# Nanobody mutations against an Acinetobacter SinR family protein

Target, a SinR family protein from Acinetobacter (possibly one domain of it): MAVYSISYDLYKEGQSYEALIKELKSFDSWCHLMKSYWLISTPKSADEIYEKLNKHLDKNDHVLVLQASKDFRGWLSLKGCDWIQEHI

Starting nanobody, numbered sequentially along the chain: QVQLVETGGGLVQAGGSLRLSCAASGNLDDIIGLGWFRQAPGKQRELVAAISFLGDTKYADSVKGRFTISRDNTKGSVYLQMNSLKPEDTAVYYCAARYSSFDDPPRLYWGRGTQVTVSS

A model of the two together, with the target as the first chain:
Amino acid sequence: MAVYSISYDLYKEGQSYEALIKELKSFDSWCHLMKSYWLISTPKSADEIYEKLNKHLDKNDHVLVLQASKDFRGWLSLKGCDWIQEHI
Amino acid sequence: QVQLVETGGGLVQAGGSLRLSCAASGNLDDIIGLGWFRQAPGKQRELVAAISFLGDTKYADSVKGRFTISRDNTKGSVYLQMNSLKPEDTAVYYCAARYSSFDDPPRLYWGRGTQVTVSS
Repeated sequence: MAVYSISYDLYKEGQSYEALIKELKSFDSWCHLMKSYWLISTPKSADEIYEKLNKHLDKNDHVLVLQASKDFRGWLSLKGCDWIQEHI
Repeated sequence: QVQLVETGGGLVQAGGSLRLSCAASGNLDDIIGLGWFRQAPGKQRELVAAISFLGDTKYADSVKGRFTISRDNTKGSVYLQMNSLKPEDTAVYYCAARYSSFDDPPRLYWGRGTQVTVSS
């Protein structure tokens, strides 16, 4: 299991956004930290995660999947801090 | 849905110390930080200190080096240790919780406040 950060910029918000959100919530464990920033815990690789997300995106959308490390700081919700500490 | 209760205020001589406590209860899941504001008569409420759940802190310039904010890792408690108190620190001190929302601007929730009076 590894933790990945998911960041995105969506050019169109409508139904692509809803499908992307549904896909993000389909992973075993997830945390929605900021408007367009999520963490997920999964045995999948970054390529496998990207493939699952990209089917909901059009060519003007940007997404980054990056493996997270244990070294983190920030002003986060209690729920978000607990999730990170539990899964990283 | 978050409740904030302050304790520890009172009357103290200049140069003295006080420790304020705040107990936050209810659903804290979406709170991104706890802190203290103060309001002197006729003045606007101002930030004194804030702390994140990861231990990052912020202080007003007027209290740096004299006040220390801390939290209890097992509870929604936050503390303000106030040393070297001056008469200008006299105010009502409010515990505050910053609500995490995706909306702009973020919301703050307040306790009832506790009076701190520093006599010369």

Every structure and binding effect described here is computed rather than measured.

## I31V and A50I

Q: What do I31V in CDR1 and A50I in CDR2 do together?

A: They are predicted to boost binding greatly, and this variant becomes the parent sequence. Val31 keeps the backbone hydrogen bond to target Leu78, while binder Ile32 gains one to target Trp75. Ile50 plausibly covers the Trp75 ring better than alanine, but neither mutation can be credited alone.

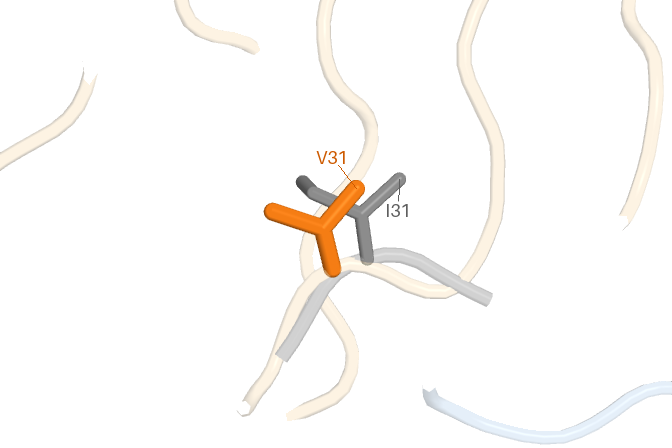
I31V, with the old side chain gray and the new one orange; target residues, blue in close-ups, are too distant to be drawn. Here and below, any dashes link polar atoms that lie close in one sampled model; the text counts only contacts that most of the models share.

## S52T

Q: What happens with S52T in CDR2?

A: Predicted binding diminishes sharply, so Ser52 stays. Threonine still lies against target Trp75, but binder Asp56 loses its contact with that residue. The extra methyl group may crowd the site, and new contacts with target Ser77 do not compensate.

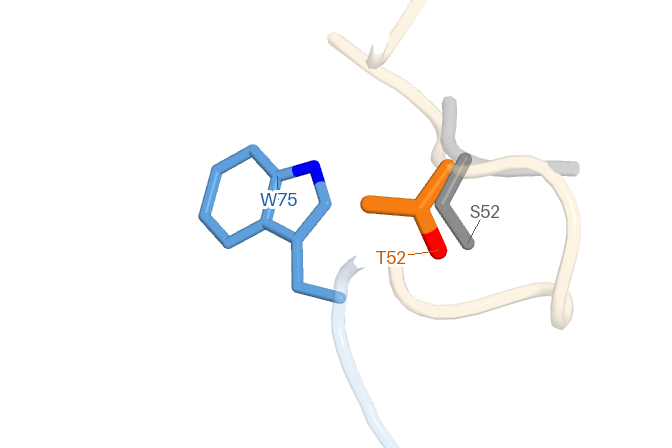
S52T beside target Trp75.

## S52E

Q: How does S52E fare?

A: It is predicted to diminish binding severely and is dropped. No reliable bound arrangement emerges, so its contacts are unknown. Glutamate may be too long for the space serine occupies beside target Trp75.

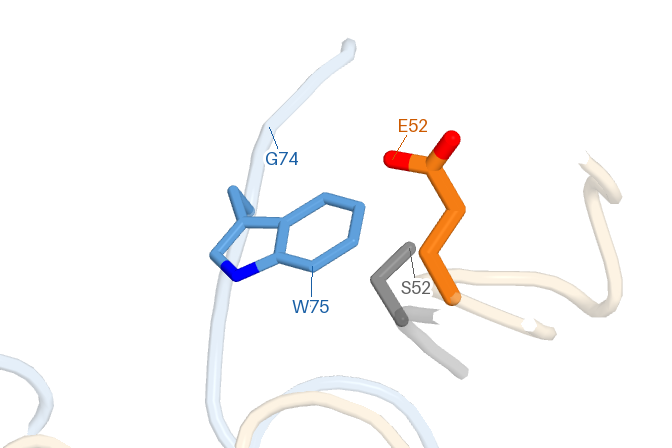
S52E with target Gly74 and Trp75.

## S52W

Q: What about S52W?

A: A large loss of binding is predicted, and serine is retained. Tryptophans can stack on each other, but this variant yields no dependable model of the complex. Limited room beside target Trp75 is again a plausible cause.

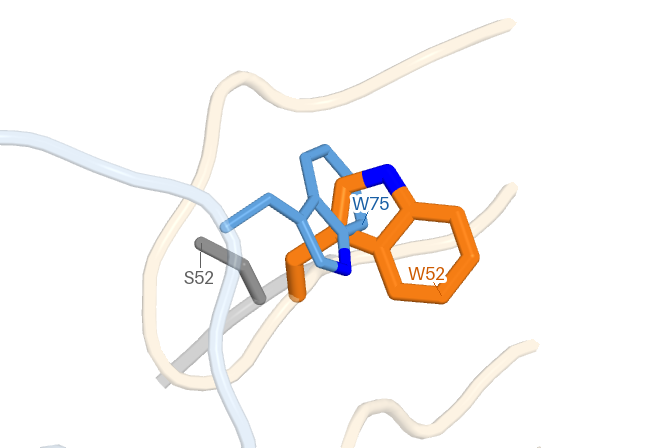
S52W, laid onto the earlier design's pose, beside target Trp75.

## D56N

Q: What is the effect of D56N in CDR2?

A: The mutation is predicted to diminish binding greatly and is discarded. Asp56 forms a salt bridge with target Arg73 and rests against Trp75. Asparagine has a similar shape but no charge, which suggests the salt bridge matters, although the variant's placement is too uncertain to inspect.

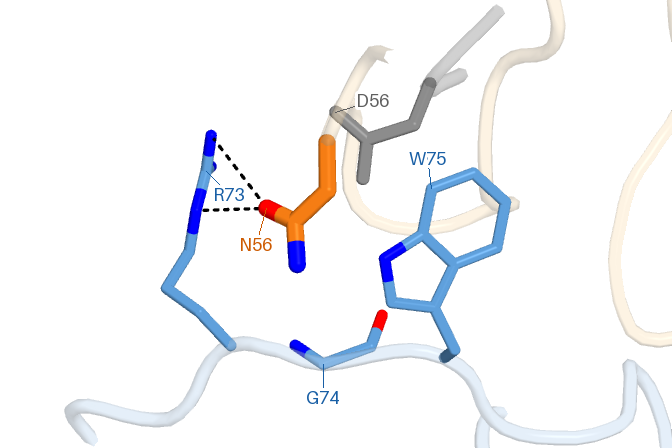
D56N with target Arg73, Gly74 and Trp75.

## F102P

Q: How does F102P in CDR3 affect binding?

A: It is predicted to boost binding and joins the parent sequence. Phenylalanine touches target His32, Leu33, Met34 and Lys35, whereas proline meets only His32 and Met34. Its compact ring may fit this strand more comfortably or stiffen the binder's loop.

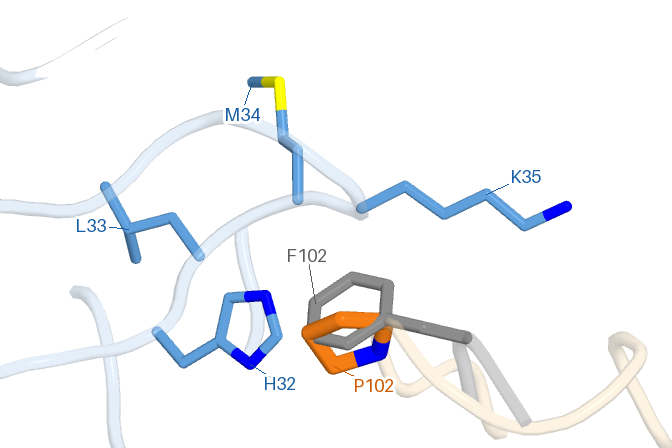
F102P with target His32, Leu33, Met34 and Lys35.

## S52M

Q: What comes of S52M?

A: Modelled binding diminishes steeply, and the parent sequence stands. Methionine reaches target Trp75 but, as with threonine, binder Asp56 loses touch with it. Despite added contacts from binder Phe53 and Leu54, even a flexible side chain seems too large here.

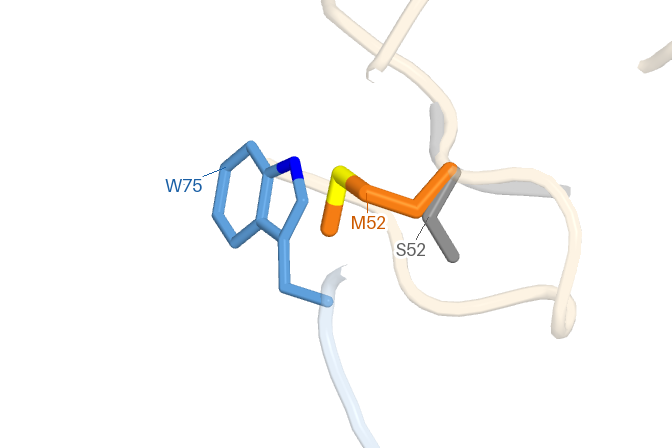
S52M beside target Trp75.

## I51V

Q: What does I51V in CDR2 do?

A: Predicted binding is essentially unchanged, and Ile51 stays. Both side chains only graze target Trp75, so removing one carbon probably alters little at the interface.

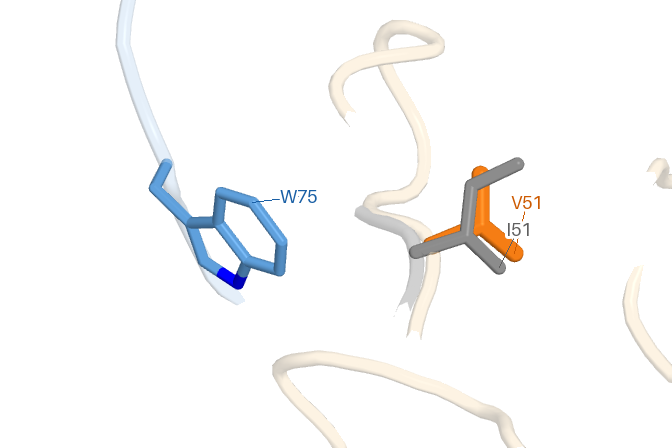
I51V near target Trp75.

## V31I and D56E

Q: How do V31I and D56E fare as a pair?

A: They are predicted to diminish binding, and neither is kept. Ile31 preserves the backbone bond to target Leu78, but binder Ile32 loses its hydrogen bond to Trp75. The longer Glu56 touches target Arg73, Gly74 and Trp75 without forming the salt bridge, so charge alone appears insufficient. Either mutation could be responsible.

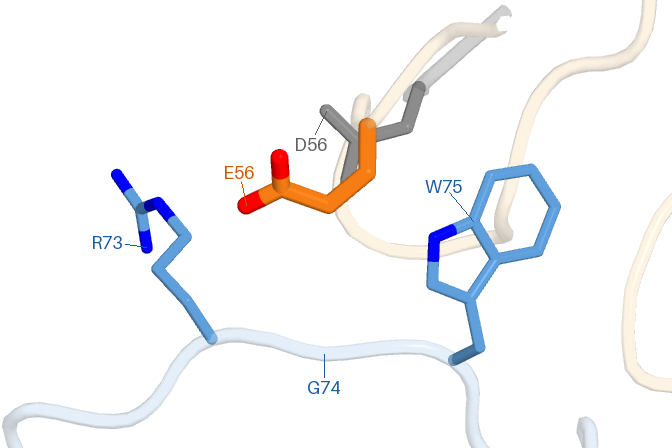
D56E with target Arg73, Gly74 and Trp75.

## T57S

Q: What follows from T57S in CDR2?

A: It leaves predicted binding about where it was and is not adopted. Threonine and serine both merely brush target Trp75, so the methyl group seems to contribute little.

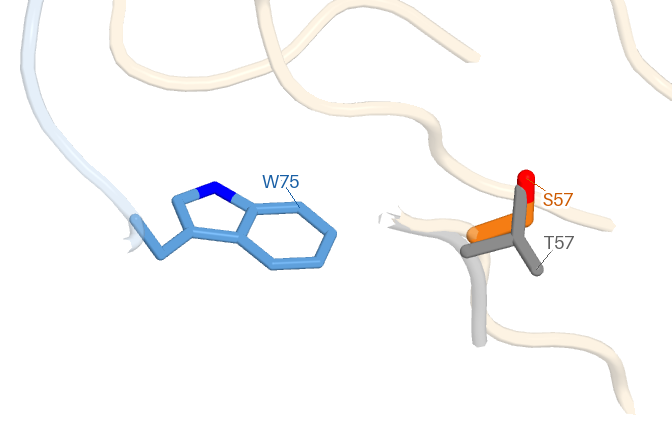
T57S near target Trp75.

## D30S and L54F

Q: What happens when D30S in CDR1 accompanies L54F in CDR2?

A: The pair is predicted to diminish binding heavily and is set aside. Ser30 gives up the salt bridge to target Lys79 and only skims Ser77. Phe54 keeps leucine's contact with target Cys81 and adds Phe72 and Gln85, but loses the hydrogen bond to Arg73. Both losses could matter, and their shares cannot be separated.

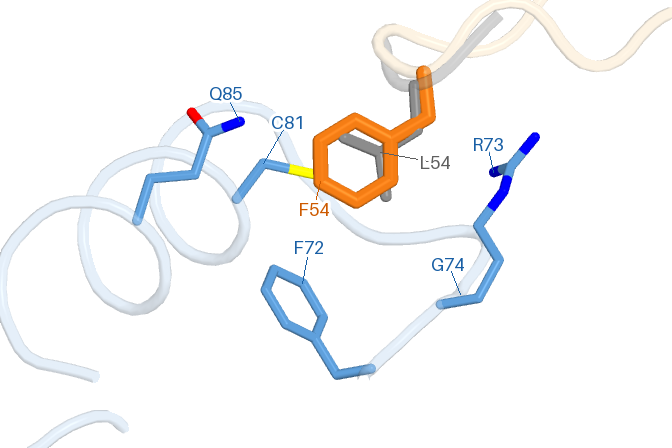
L54F with target Phe72, Arg73, Cys81 and Gln85.

## F53N

Q: What is the result of F53N in CDR2?

A: Binding is predicted to diminish greatly, so Phe53 remains. Asparagine still touches target Leu78 and adds a hydrogen bond to the Leu76 backbone. However, binder Ile32 and Leu54 lose their hydrogen bonds, and the nanobody's framework Lys75 parts from Leu78. The hydrophobic ring probably seats this region better than a small amide.

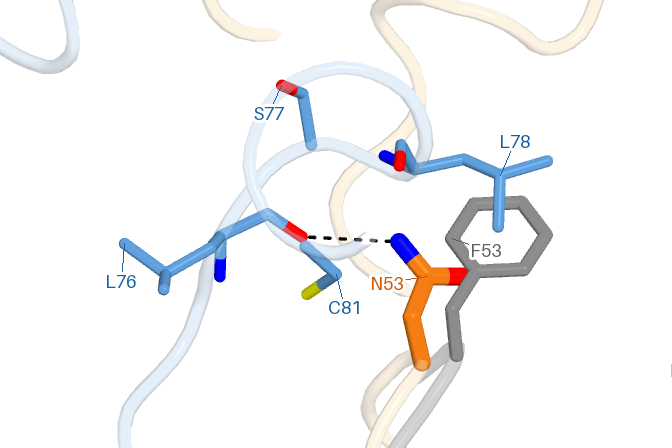
F53N with target Leu76, Ser77, Leu78 and Cys81.

## S101P

Q: How does S101P in CDR3 turn out?

A: A boost in binding is predicted, and the mutation enters the parent sequence. Neither residue makes lasting contact with the target, so contacts do not explain the gain. Proline restricts the backbone and may hold neighbouring Pro102 and Asp103 in place.

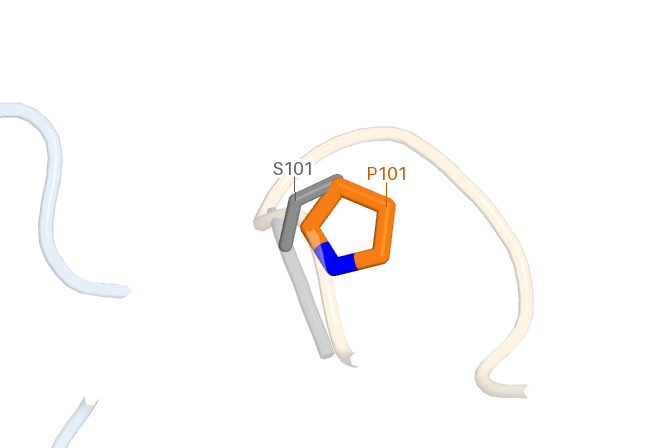
S101P, with no target residue close enough to be drawn.

## I50Y and D103E

Q: What do I50Y in CDR2 and D103E in CDR3 do in combination?

A: They are predicted to diminish binding sharply, and both are dropped. Tyr50 fails to maintain isoleucine's contact with target Trp75, while Glu103 keeps the hydrogen bond to target Tyr17 and also touches His32. The lost Trp75 contact is the likelier cause, though neither mutation is tested alone.

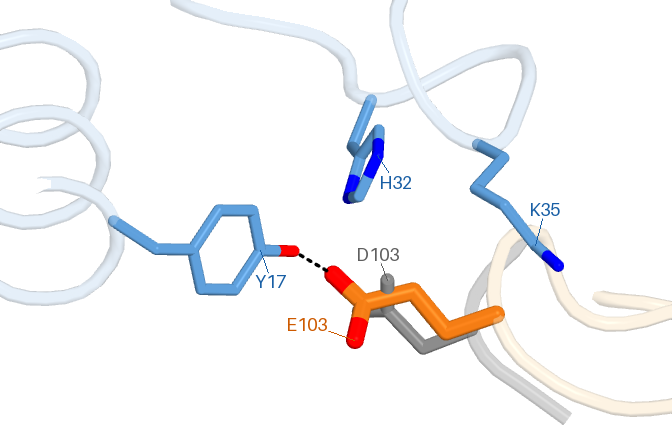
D103E with target Tyr17, His32 and Lys35.

## T57S with Pro101 present

Q: What does T57S do now that the parent sequence carries Pro101?

A: Again, no appreciable change in binding is predicted, and Thr57 stays. With either side chain, this position remains at the fringe of target Trp75.

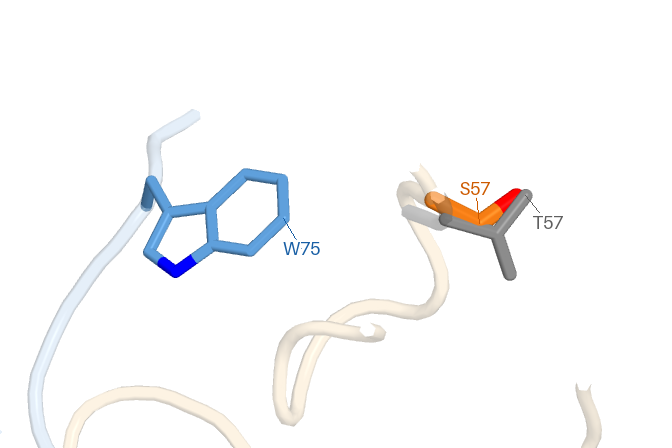
T57S close to target Trp75.

## P102Y

Q: How does binding respond to P102Y?

A: It is predicted to diminish greatly, so proline is retained. Tyrosine touches target Leu33 and Met34 and hydrogen-bonds to the His32 backbone, but binder Lys75 loses its salt bridge to target Asp82. As phenylalanine also trails proline, the site seems to prefer a compact, rigid residue to an aromatic one.

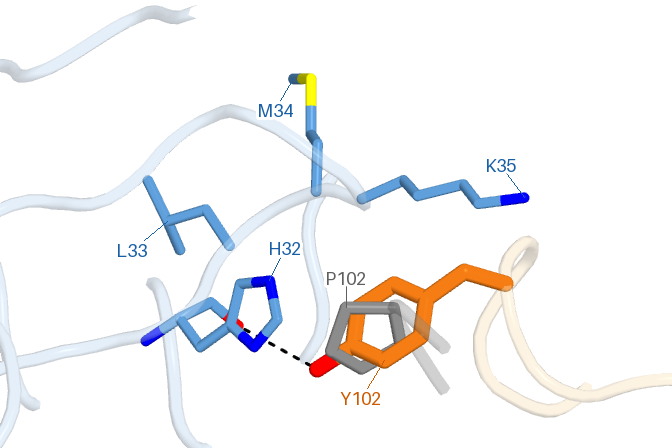
P102Y with target His32, Leu33, Met34 and Lys35.

## L28W

Q: What is the outcome of L28W in CDR1?

A: This variant is predicted to diminish binding severely and is not kept. Leucine rests against target Leu78, while tryptophan finds no stable contact. Binder Asp29 and Asp30 also lose their hold on target Lys79, suggesting that the bulky ring displaces the loop.

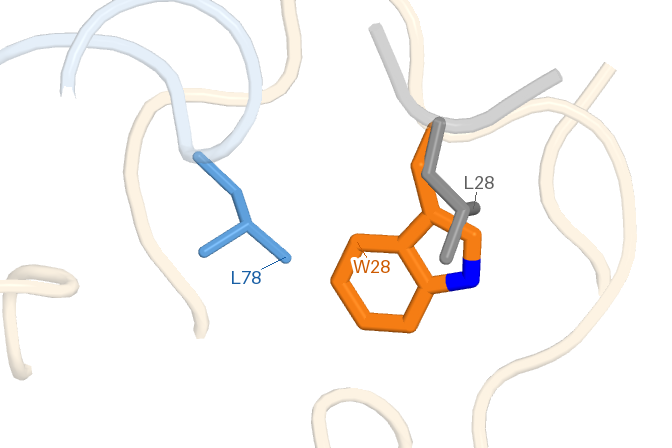
L28W near target Leu78.

## The final design

Q: Which variant is best overall?

A: The one carrying I31V, A50I, S101P and F102P. It is predicted to boost binding greatly over the starting nanobody, with moderate confidence in the modelled interface.

Final sequence: QVQLVETGGGLVQAGGSLRLSCAASGNLDDVIGLGWFRQAPGKQRELVAIISFLGDTKYADSVKGRFTISRDNTKGSVYLQMNSLKPEDTAVYYCAARYSPPDDPPRLYWGRGTQVTVSS

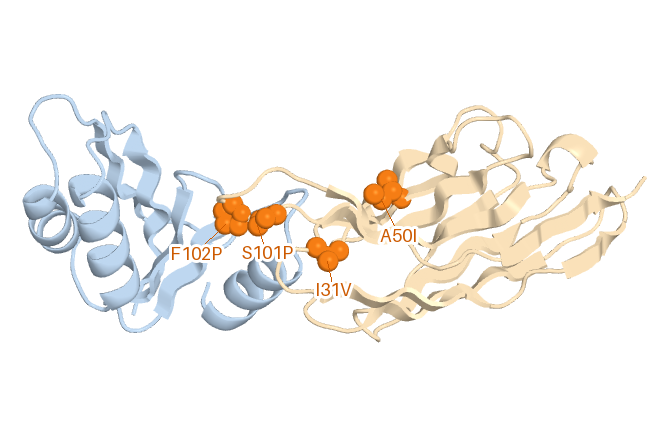
The final complex, with the target pale blue, the binder pale orange and side chains that differ from the start as orange spheres.

## What the target wants

Q: What do the predictions favor in a binder?

A: They favor a close fit around target Trp75, with aliphatic Ile50, small Ser52, and Asp56 and Lys58 alongside. Asp56 appears to need both its charge and its short reach to pair with target Arg73.

Target Leu78 suits the hydrophobic side chains of binder Leu28 and Phe53. Hydrogen bonds from the binder's backbone at Asp29, Val31, Ile32 and Leu54 help secure the surrounding surface, as do salt bridges from binder Asp30 to target Lys79 and binder Lys75 to target Asp82. In CDR3, prolines are favored at 101 and 102, with Pro102 against target His32 and Met34, and Asp103 bonded to target Tyr17.

The predictions argue against enlarging binder Ser52, neutralizing Asp56, making Phe53 small and polar, or placing bulky aromatics at 28 or 102. Tyr50 and Phe54 are also suspect, though each appears only in a pair. Conservative changes at 51 and 57 make little difference, and extra contacts alone are no sign of better predicted binding.